Substitutions in a minibinder against an Rrf2 family regulator

The target is an Rrf2 family transcriptional regulator from Desulfovibrionaceae.

Target sequence: MKLSARTRYAVRILVKLGRHGTDSPLKTTSLSESSGVSVQFIEQILRPLKKAGLITSMRGAAGGHMLAQKPDSISVGDVIRIMEGHVGLTACCDKKLADDCPRKEFCTTRSVWMKASQVLENELNSISLQDIIDGKVHPLE

Starting binder sequence: SQVQEYLAEMAAATDPDEKLDALLNALEYLHEHGGAGSVTEEDIRRAYELAGDNKTLLGNTAVMAKYVRENQ

The predicted pose of the binder on its target:
Amino acid sequence: MKLSARTRYAVRILVKLGRHGTDSPLKTTSLSESSGVSVQFIEQILRPLKKAGLITSMRGAAGGHMLAQKPDSISVGDVIRIMEGHVGLTACCDKKLADDCPRKEFCTTRSVWMKASQVLENELNSISLQDIIDGKVHPLE
Amino acid sequence: SQVQEYLAEMAAATDPDEKLDALLNALEYLHEHGGAGSVTEEDIRRAYELAGDNKTLLGNTAVMAKYVRENQ
């Protein structure tokens, strides 16, 4: 499963907001410049994040965006679910399970994908935005 | 070049979200790895054509064009 660029940028934007803090909002143009993407794209990302309650927005000359929750309460898994609708390989299971429940016992490889998806989801749910901000996330050797 | 491969993916996509992913992959690559010198004016013109009237695609094509010009 390929993680969309939209989701990768959503995590980056949320980390930038977390580093900035909640003393003042961070403007859309600042997010655009620091992320190297258009204002239109930043706004496209912010909309589902705002709807999900991860960010709040303020209007006016002193306005902008800030996290609405603490960085340690937002997991990477949360962001992926908001942006993609699901985490890991569960999309193929959702479709097959709904259409062909009596045949799941004949699909011997389905359990592999479900197990792998659960491991992936558990790991992503265990990584907070604060862990990223603190530099605590390292690839396995 | 890798940027030209992403622009080819943008051209091959029919879904605007897939076009956007390809364009964003190109921008991400330029930012992290360079390659601005491999992007031609024809590549930029084609990206604008592929964007059509989609504001997000147009906006990011303009960001790519600006980055390429500033890093030659």

All structures and effects described here come from computer prediction rather than measurement.

The first mutant changes aspartate 17 to glycine and asparagine 25 to serine, both in the binder's second helix. In the starting design, our first baseline, Asp17 grazes target Arg6 and Asn25 hydrogen-bonds to target Arg8. With these substitutions, engagement with the target is predicted to be greatly impaired. Gly17 has no lasting contact, Ser25 hardly reaches Arg8, and binder Leu24 leaves target Tyr9. Serine may be too short, and glycine may loosen the helix.

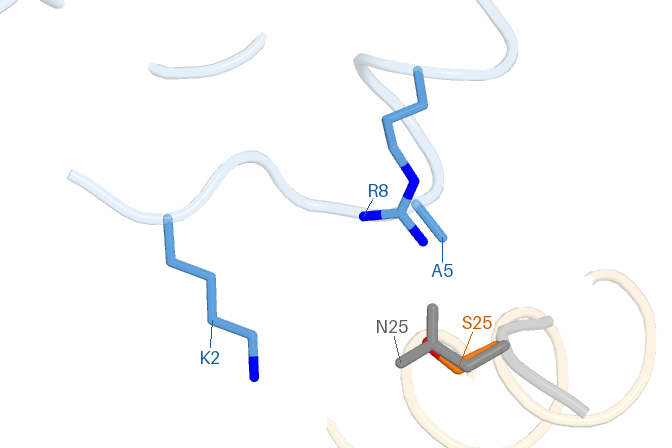
Asparagine 25 to serine, with the old side chain in gray, the new one in orange, and target Lys2, Ala5 and Arg8 in blue. Throughout, dashed lines are the polar contacts of just the one model drawn; the text follows the consensus of the predictions, so the two can differ.

The next mutant changes glutamine 4 to lysine in the first helix and glycine 59 to alanine in the fourth. Gln4 has no stable partner on the target, while Gly59 brushes target Ser38 and Gln40. The prediction: a better binder, which becomes the baseline. Ala59 rests against Gln40, Lys4 stays off the interface, and binder Leu24 loses target Tyr9. The added methyl plausibly fills a gap and steadies the helix, though Lys4 may also contribute.

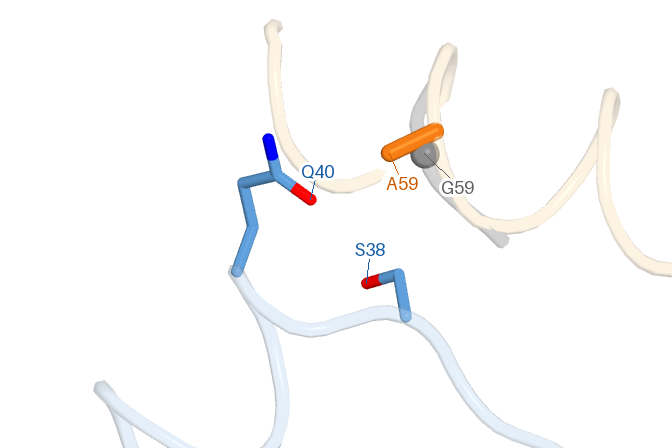
Glycine 59 to alanine, with target Ser38 and Gln40.

Leucine 24 to phenylalanine, in the second helix, comes with alanine 59 to leucine. Leu24 sits against target Ala5, Val37 and Phe41, and Ala59 against target Gln40. When the pair is modeled, the complex is strongly destabilized, so the baseline stands. The binder cannot be placed reliably, leaving no new contacts to read. Both side chains grow, so crowding is a reasonable guess.

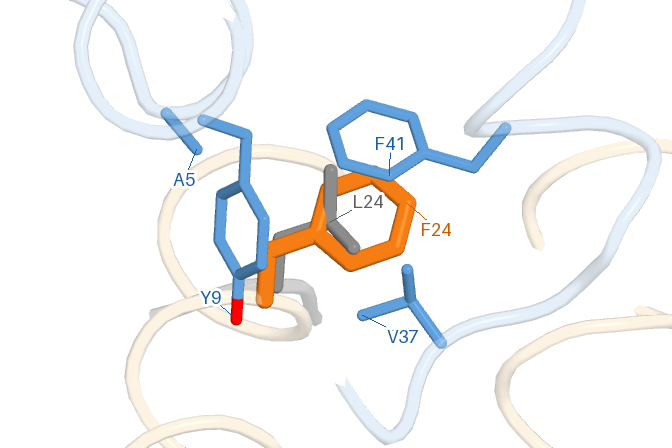
Leucine 24 to phenylalanine, with target Ala5, Tyr9, Val37 and Phe41.

Asparagine 25 to histidine is paired with asparagine 60 to alanine. Asn25 hydrogen-bonds to target Arg8, while Asn60, in the fourth helix, bonds to both the backbone and side chain of target Ser38. If the binder takes on both, its engagement is expected to suffer badly. No dependable arrangement of the complex emerges. Alanine cannot make side-chain hydrogen bonds and histidine may fit poorly beside Arg8, so either could be responsible.

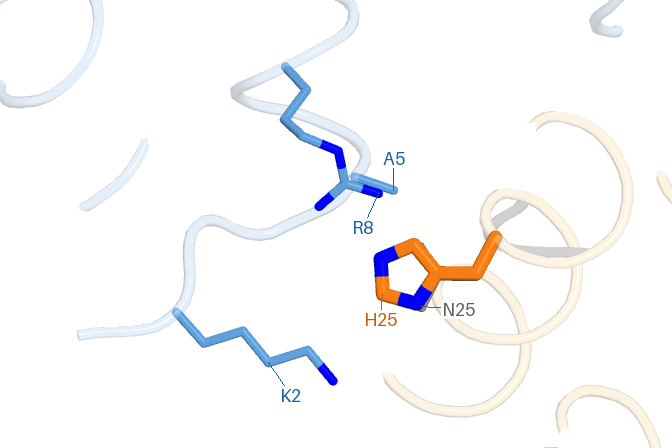
Asparagine 25 to histidine, superimposed on the baseline's pose, with target Lys2, Ala5 and Arg8.

Another mutant changes aspartate 17 to tyrosine and asparagine 60 to arginine. In the current baseline, Asp17 forms a salt bridge with target Arg6, and Asn60 holds target Ser38. The computed result: a much worse binder. Its position on the target is uncertain. Tyrosine gives up the negative charge, and arginine is probably too long to sit against the loop carrying Ser38.

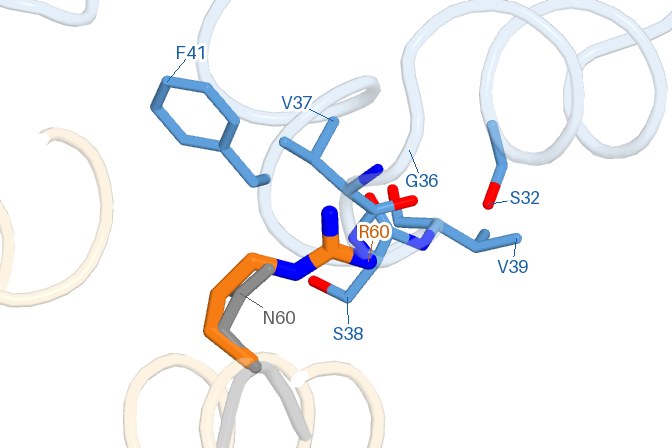
Asparagine 60 to arginine, superimposed on the baseline's pose, with target residues including Val37, Ser38 and Phe41.

Aspartate 17 to asparagine and glutamate 32 to serine alter opposite ends of the second helix, where the acids form salt bridges with target Arg6 and Arg12, respectively. When these are modeled, the complex is destabilized. Neither new residue keeps a regular contact. Charge pairing with the target's arginines appears useful, although the value of each bridge cannot be separated here.

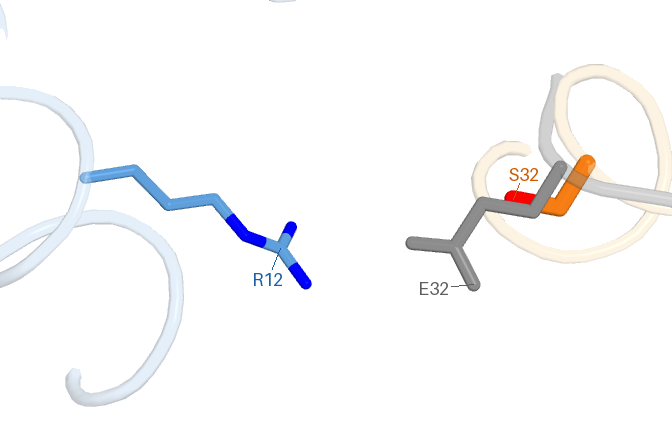
Glutamate 32 to serine, with target Arg12.

Asparagine 25 to glutamate, made alone, puts an acid in place of a hydrogen-bond partner of target Arg8. Engagement is predicted to be severely impaired. Glu25 forms its salt bridge with target Lys2 rather than Arg8, and binder Asp21 loses both its packing against target Ser4 and its hydrogen bond to the backbone of target Ala5. The new ion pair seems to cost more in neighboring contacts than it brings.

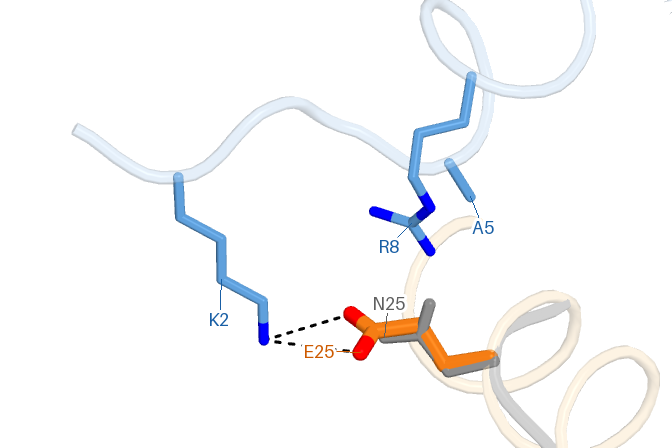
Asparagine 25 to glutamate, with target Lys2, Ala5 and Arg8.

Leucine 20 to lysine and leucine 27 to tyrosine both fall in the second helix. Leu20 lies against target Phe41, and Leu27 just reaches target Gly36 and Val37. The prediction: a far worse binder. No trustworthy placement is found. A charge beside the aromatic ring of Phe41 may be unfavorable, as may a bulky ring against the target's loop.

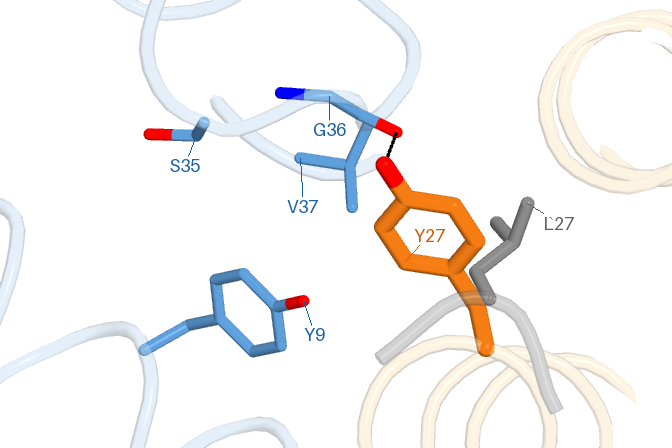
Leucine 27 to tyrosine, with target Tyr9, Ser35, Gly36 and Val37.

Glutamate 28 to arginine is combined with asparagine 60 to aspartate. Glu28, in the second helix, forms salt bridges with target Arg8 and Arg12, and Asn60 bonds to target Ser38. In the model, the complex is about as stable as before, and the baseline is retained. Asp60 keeps both hydrogen bonds, while Arg28 lies against Arg12 despite their like charges. The contacts do not explain why the reversal is tolerated, and one substitution may be offsetting the other.

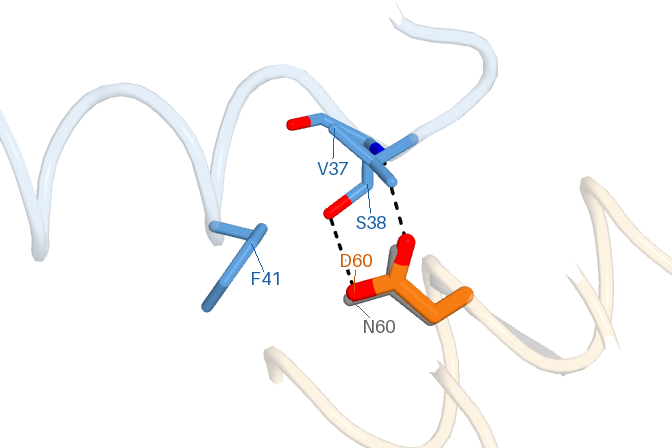
Asparagine 60 to aspartate, with target Val37, Ser38 and Phe41.

Threonine 56 to valine swaps a hydroxyl for a methyl in the fourth helix. Thr56 touches target Gln40, Phe41 and Gln44, and hydrogen-bonds to Gln44. If the binder takes on valine, its engagement is expected to be enhanced, and this mutant becomes the baseline. Val56 retains only the Phe41 contact. A nonpolar group of similar shape probably suits that ring well enough to outweigh an exposed hydrogen bond.

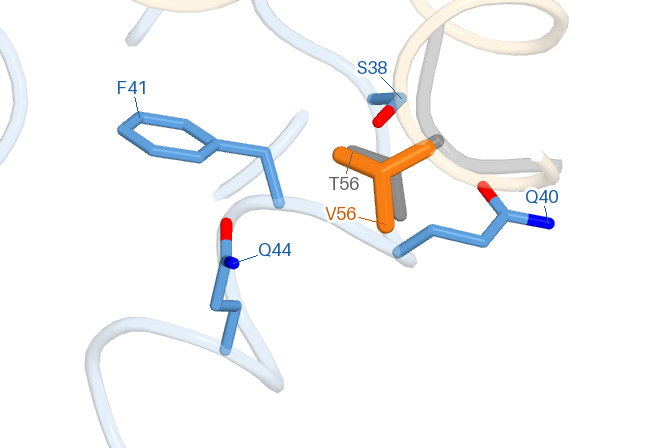
Threonine 56 to valine, with target Ser38, Gln40, Phe41 and Gln44.

Leucine 20 to aspartate and alanine 59 to phenylalanine replace residues that lean on target Phe41 and Gln40, respectively. The computed outcome: a much worse binder. Phe59 still meets Gln40, but Asp20 only skims target Arg6, Phe41 and Gln44. Losing nonpolar cover over Phe41 is a likely cause, though the bulk of Phe59 could also matter.

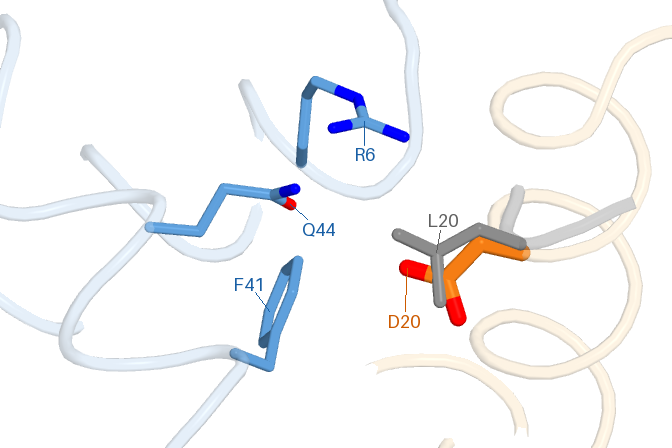
Leucine 20 to aspartate, with target Arg6, Phe41 and Gln44.

Next come aspartate 21 to glutamate and histidine 31 to glutamine, in the second helix. Asp21 touches target Ser4 and Ala5 and bonds to the Ala5 backbone, while His31 has no persistent contact in this baseline. When both are modeled, the complex is stabilized, and both enter the baseline. Glu21 keeps the same contacts, and Gln31 settles against target Gly36, hydrogen-bonding to its backbone. Binder Leu27 takes over target Val37 from binder Leu24, and binder Val56 reaches target Gln44. The new hydrogen bond may explain the gain, but neither substitution is tested alone.

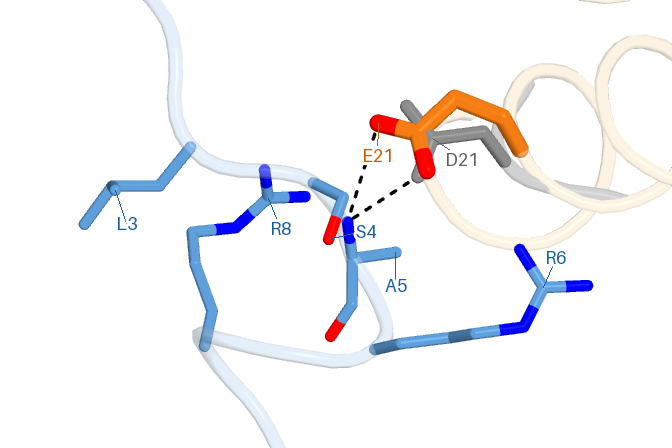
Aspartate 21 to glutamate, with target Leu3, Ser4, Ala5, Arg6 and Arg8.

Glutamate 28 to glutamine keeps the shape but removes the charge of the residue bridging target Arg8 and Arg12. With this substitution, predicted engagement is sharply impaired. Gln28 makes only a hydrogen bond to Arg8. This suggests that the salt bridges matter in this baseline, although the earlier mutant with binder Arg28 and Asp60 shows that an acid here is not required in every setting.

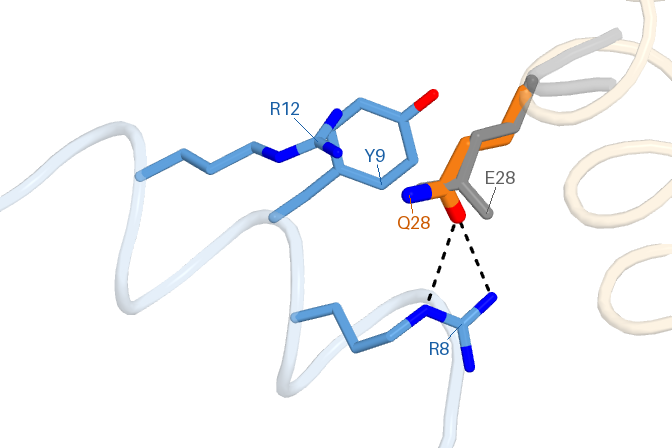
Glutamate 28 to glutamine, with target Arg8, Tyr9 and Arg12.

Glutamate 28 to aspartate is tried with glutamine 31 to glutamate. Glu28 pairs with target Arg8 and Arg12, and Gln31 bonds to the backbone of target Gly36. The prediction: a far worse binder. The model settles on no reliable complex. Aspartate may be too short to span both arginines, and glutamate, unlike glutamine, cannot normally donate a hydrogen bond to a backbone carbonyl.

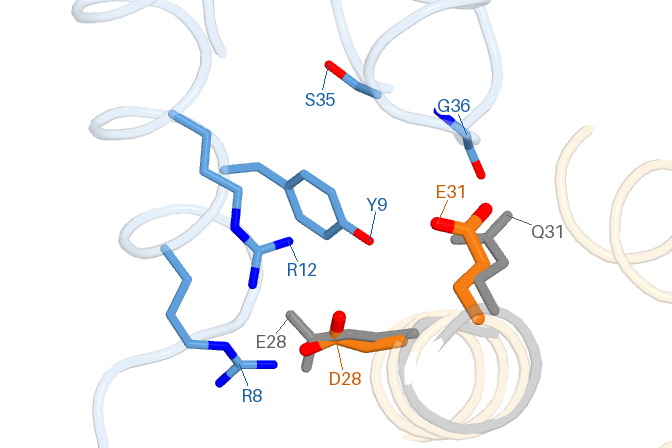
Glutamate 28 to aspartate and glutamine 31 to glutamate, with target Arg8, Tyr9, Arg12, Ser35 and Gly36.

Leucine 20 to histidine accompanies glutamate 21 to lysine. Leu20 covers target Phe41, while Glu21 touches target Ser4 and bonds to the backbone of target Ala5. When these are modeled, the complex is destabilized. His20 still contacts Phe41, but Lys21 merely brushes target Leu3. Binder Leu24, Leu27 and Glu32 also lose target Ala5, Val37 and Arg12, respectively. A positive charge near this arginine-rich target helix may shift the binder, though histidine could share the blame.

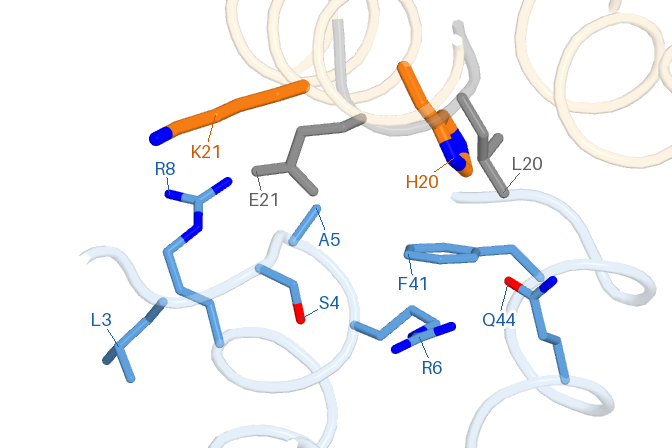
Glutamate 21 to lysine and leucine 20 to histidine, with target residues including Leu3, Ser4, Ala5 and Phe41.

Valine 56 to arginine replaces a side chain that nestles among target Gln40, Phe41 and Gln44. If the binder takes on arginine, its engagement is expected to be greatly impaired. Arg56 touches only Gln44, and binder Leu20 also comes off Phe41. The long, charged side chain apparently disrupts the nonpolar cluster around that ring.

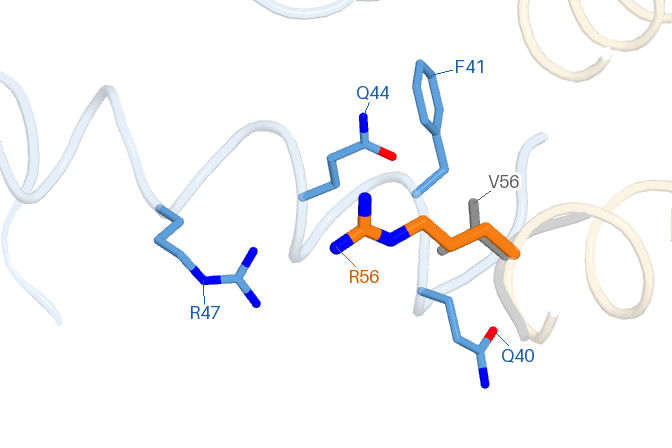
Valine 56 to arginine, with target Gln40, Phe41, Gln44 and Arg47.

Leucine 27 to methionine is paired with valine 56 to alanine. Leu27 rests on target Val37, and Val56 on target Gln40, Phe41 and Gln44. The computed result: a much worse binder. Met27 keeps Val37 and binder Leu24 regains it, but Ala56 makes only glancing contacts, and neither it nor binder Leu20 holds Phe41. Alanine is probably too small to support the cluster, though an effect of methionine cannot be excluded.

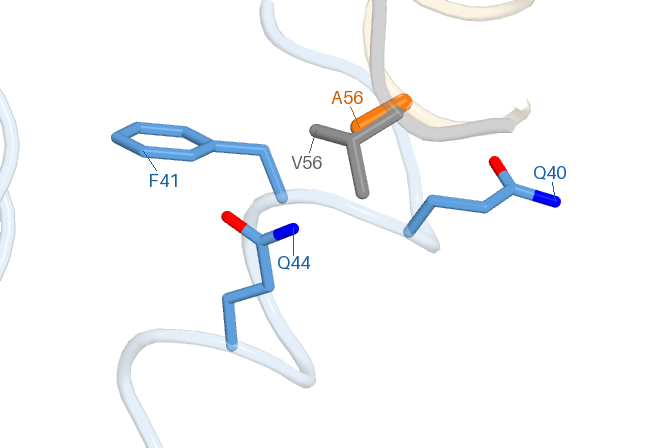
Valine 56 to alanine, with target Gln40, Phe41 and Gln44.

The best design carries glutamine 4 to lysine, aspartate 21 to glutamate, histidine 31 to glutamine, threonine 56 to valine and glycine 59 to alanine. It is predicted to bind far better than the starting design, and its interface is modeled with confidence.

Final binder sequence: SQVKEYLAEMAAATDPDEKLEALLNALEYLQEHGGAGSVTEEDIRRAYELAGDNKVLLANTAVMAKYVRENQ

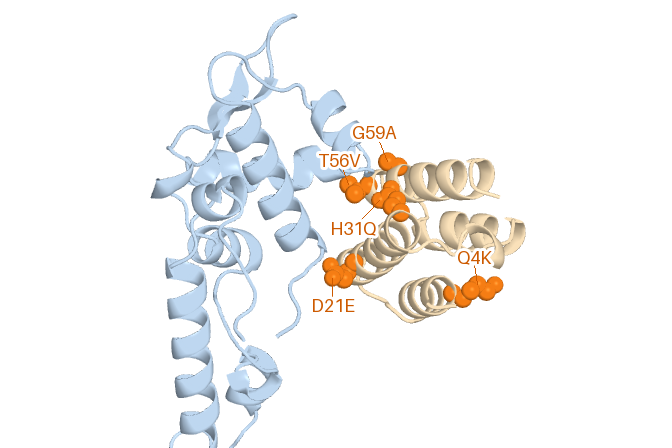
The whole final complex, with the target in pale blue, the binder in pale orange, and side chains that differ from the start as orange spheres.

Against this target, the predictions favor medium-sized nonpolar side chains around target Phe41, supplied by binder Leu20, Leu24 and Val56, with binder Leu27 on target Val37. Position 56 gives the clearest evidence, since valine alone improves on threonine and far outperforms arginine. Nearby, they favor a small alanine at binder position 59 against target Gln40, and hydrogen bonds to the target's loop, from binder Gln31 to Gly36 and from binder Asn60 to Ser38, which binder Val63 also touches. Aspartate at position 60 keeps the same bonds.

Along the target's arginine-rich helix, the predictions favor acids at binder positions 17, 28 and 32, facing target Arg6, Arg8 and Arg12. They also favor binder Glu21 at the backbone of target Ala5 and a neutral Asn25 beside target Arg8. They argue against glutamate at binder position 25, glutamine at 28 and arginine at 56. Less certainly, because the evidence comes from paired substitutions, they argue against charge at 20, lysine at 21, alanine at 56 and extra bulk at 24, 27, 59 or 60.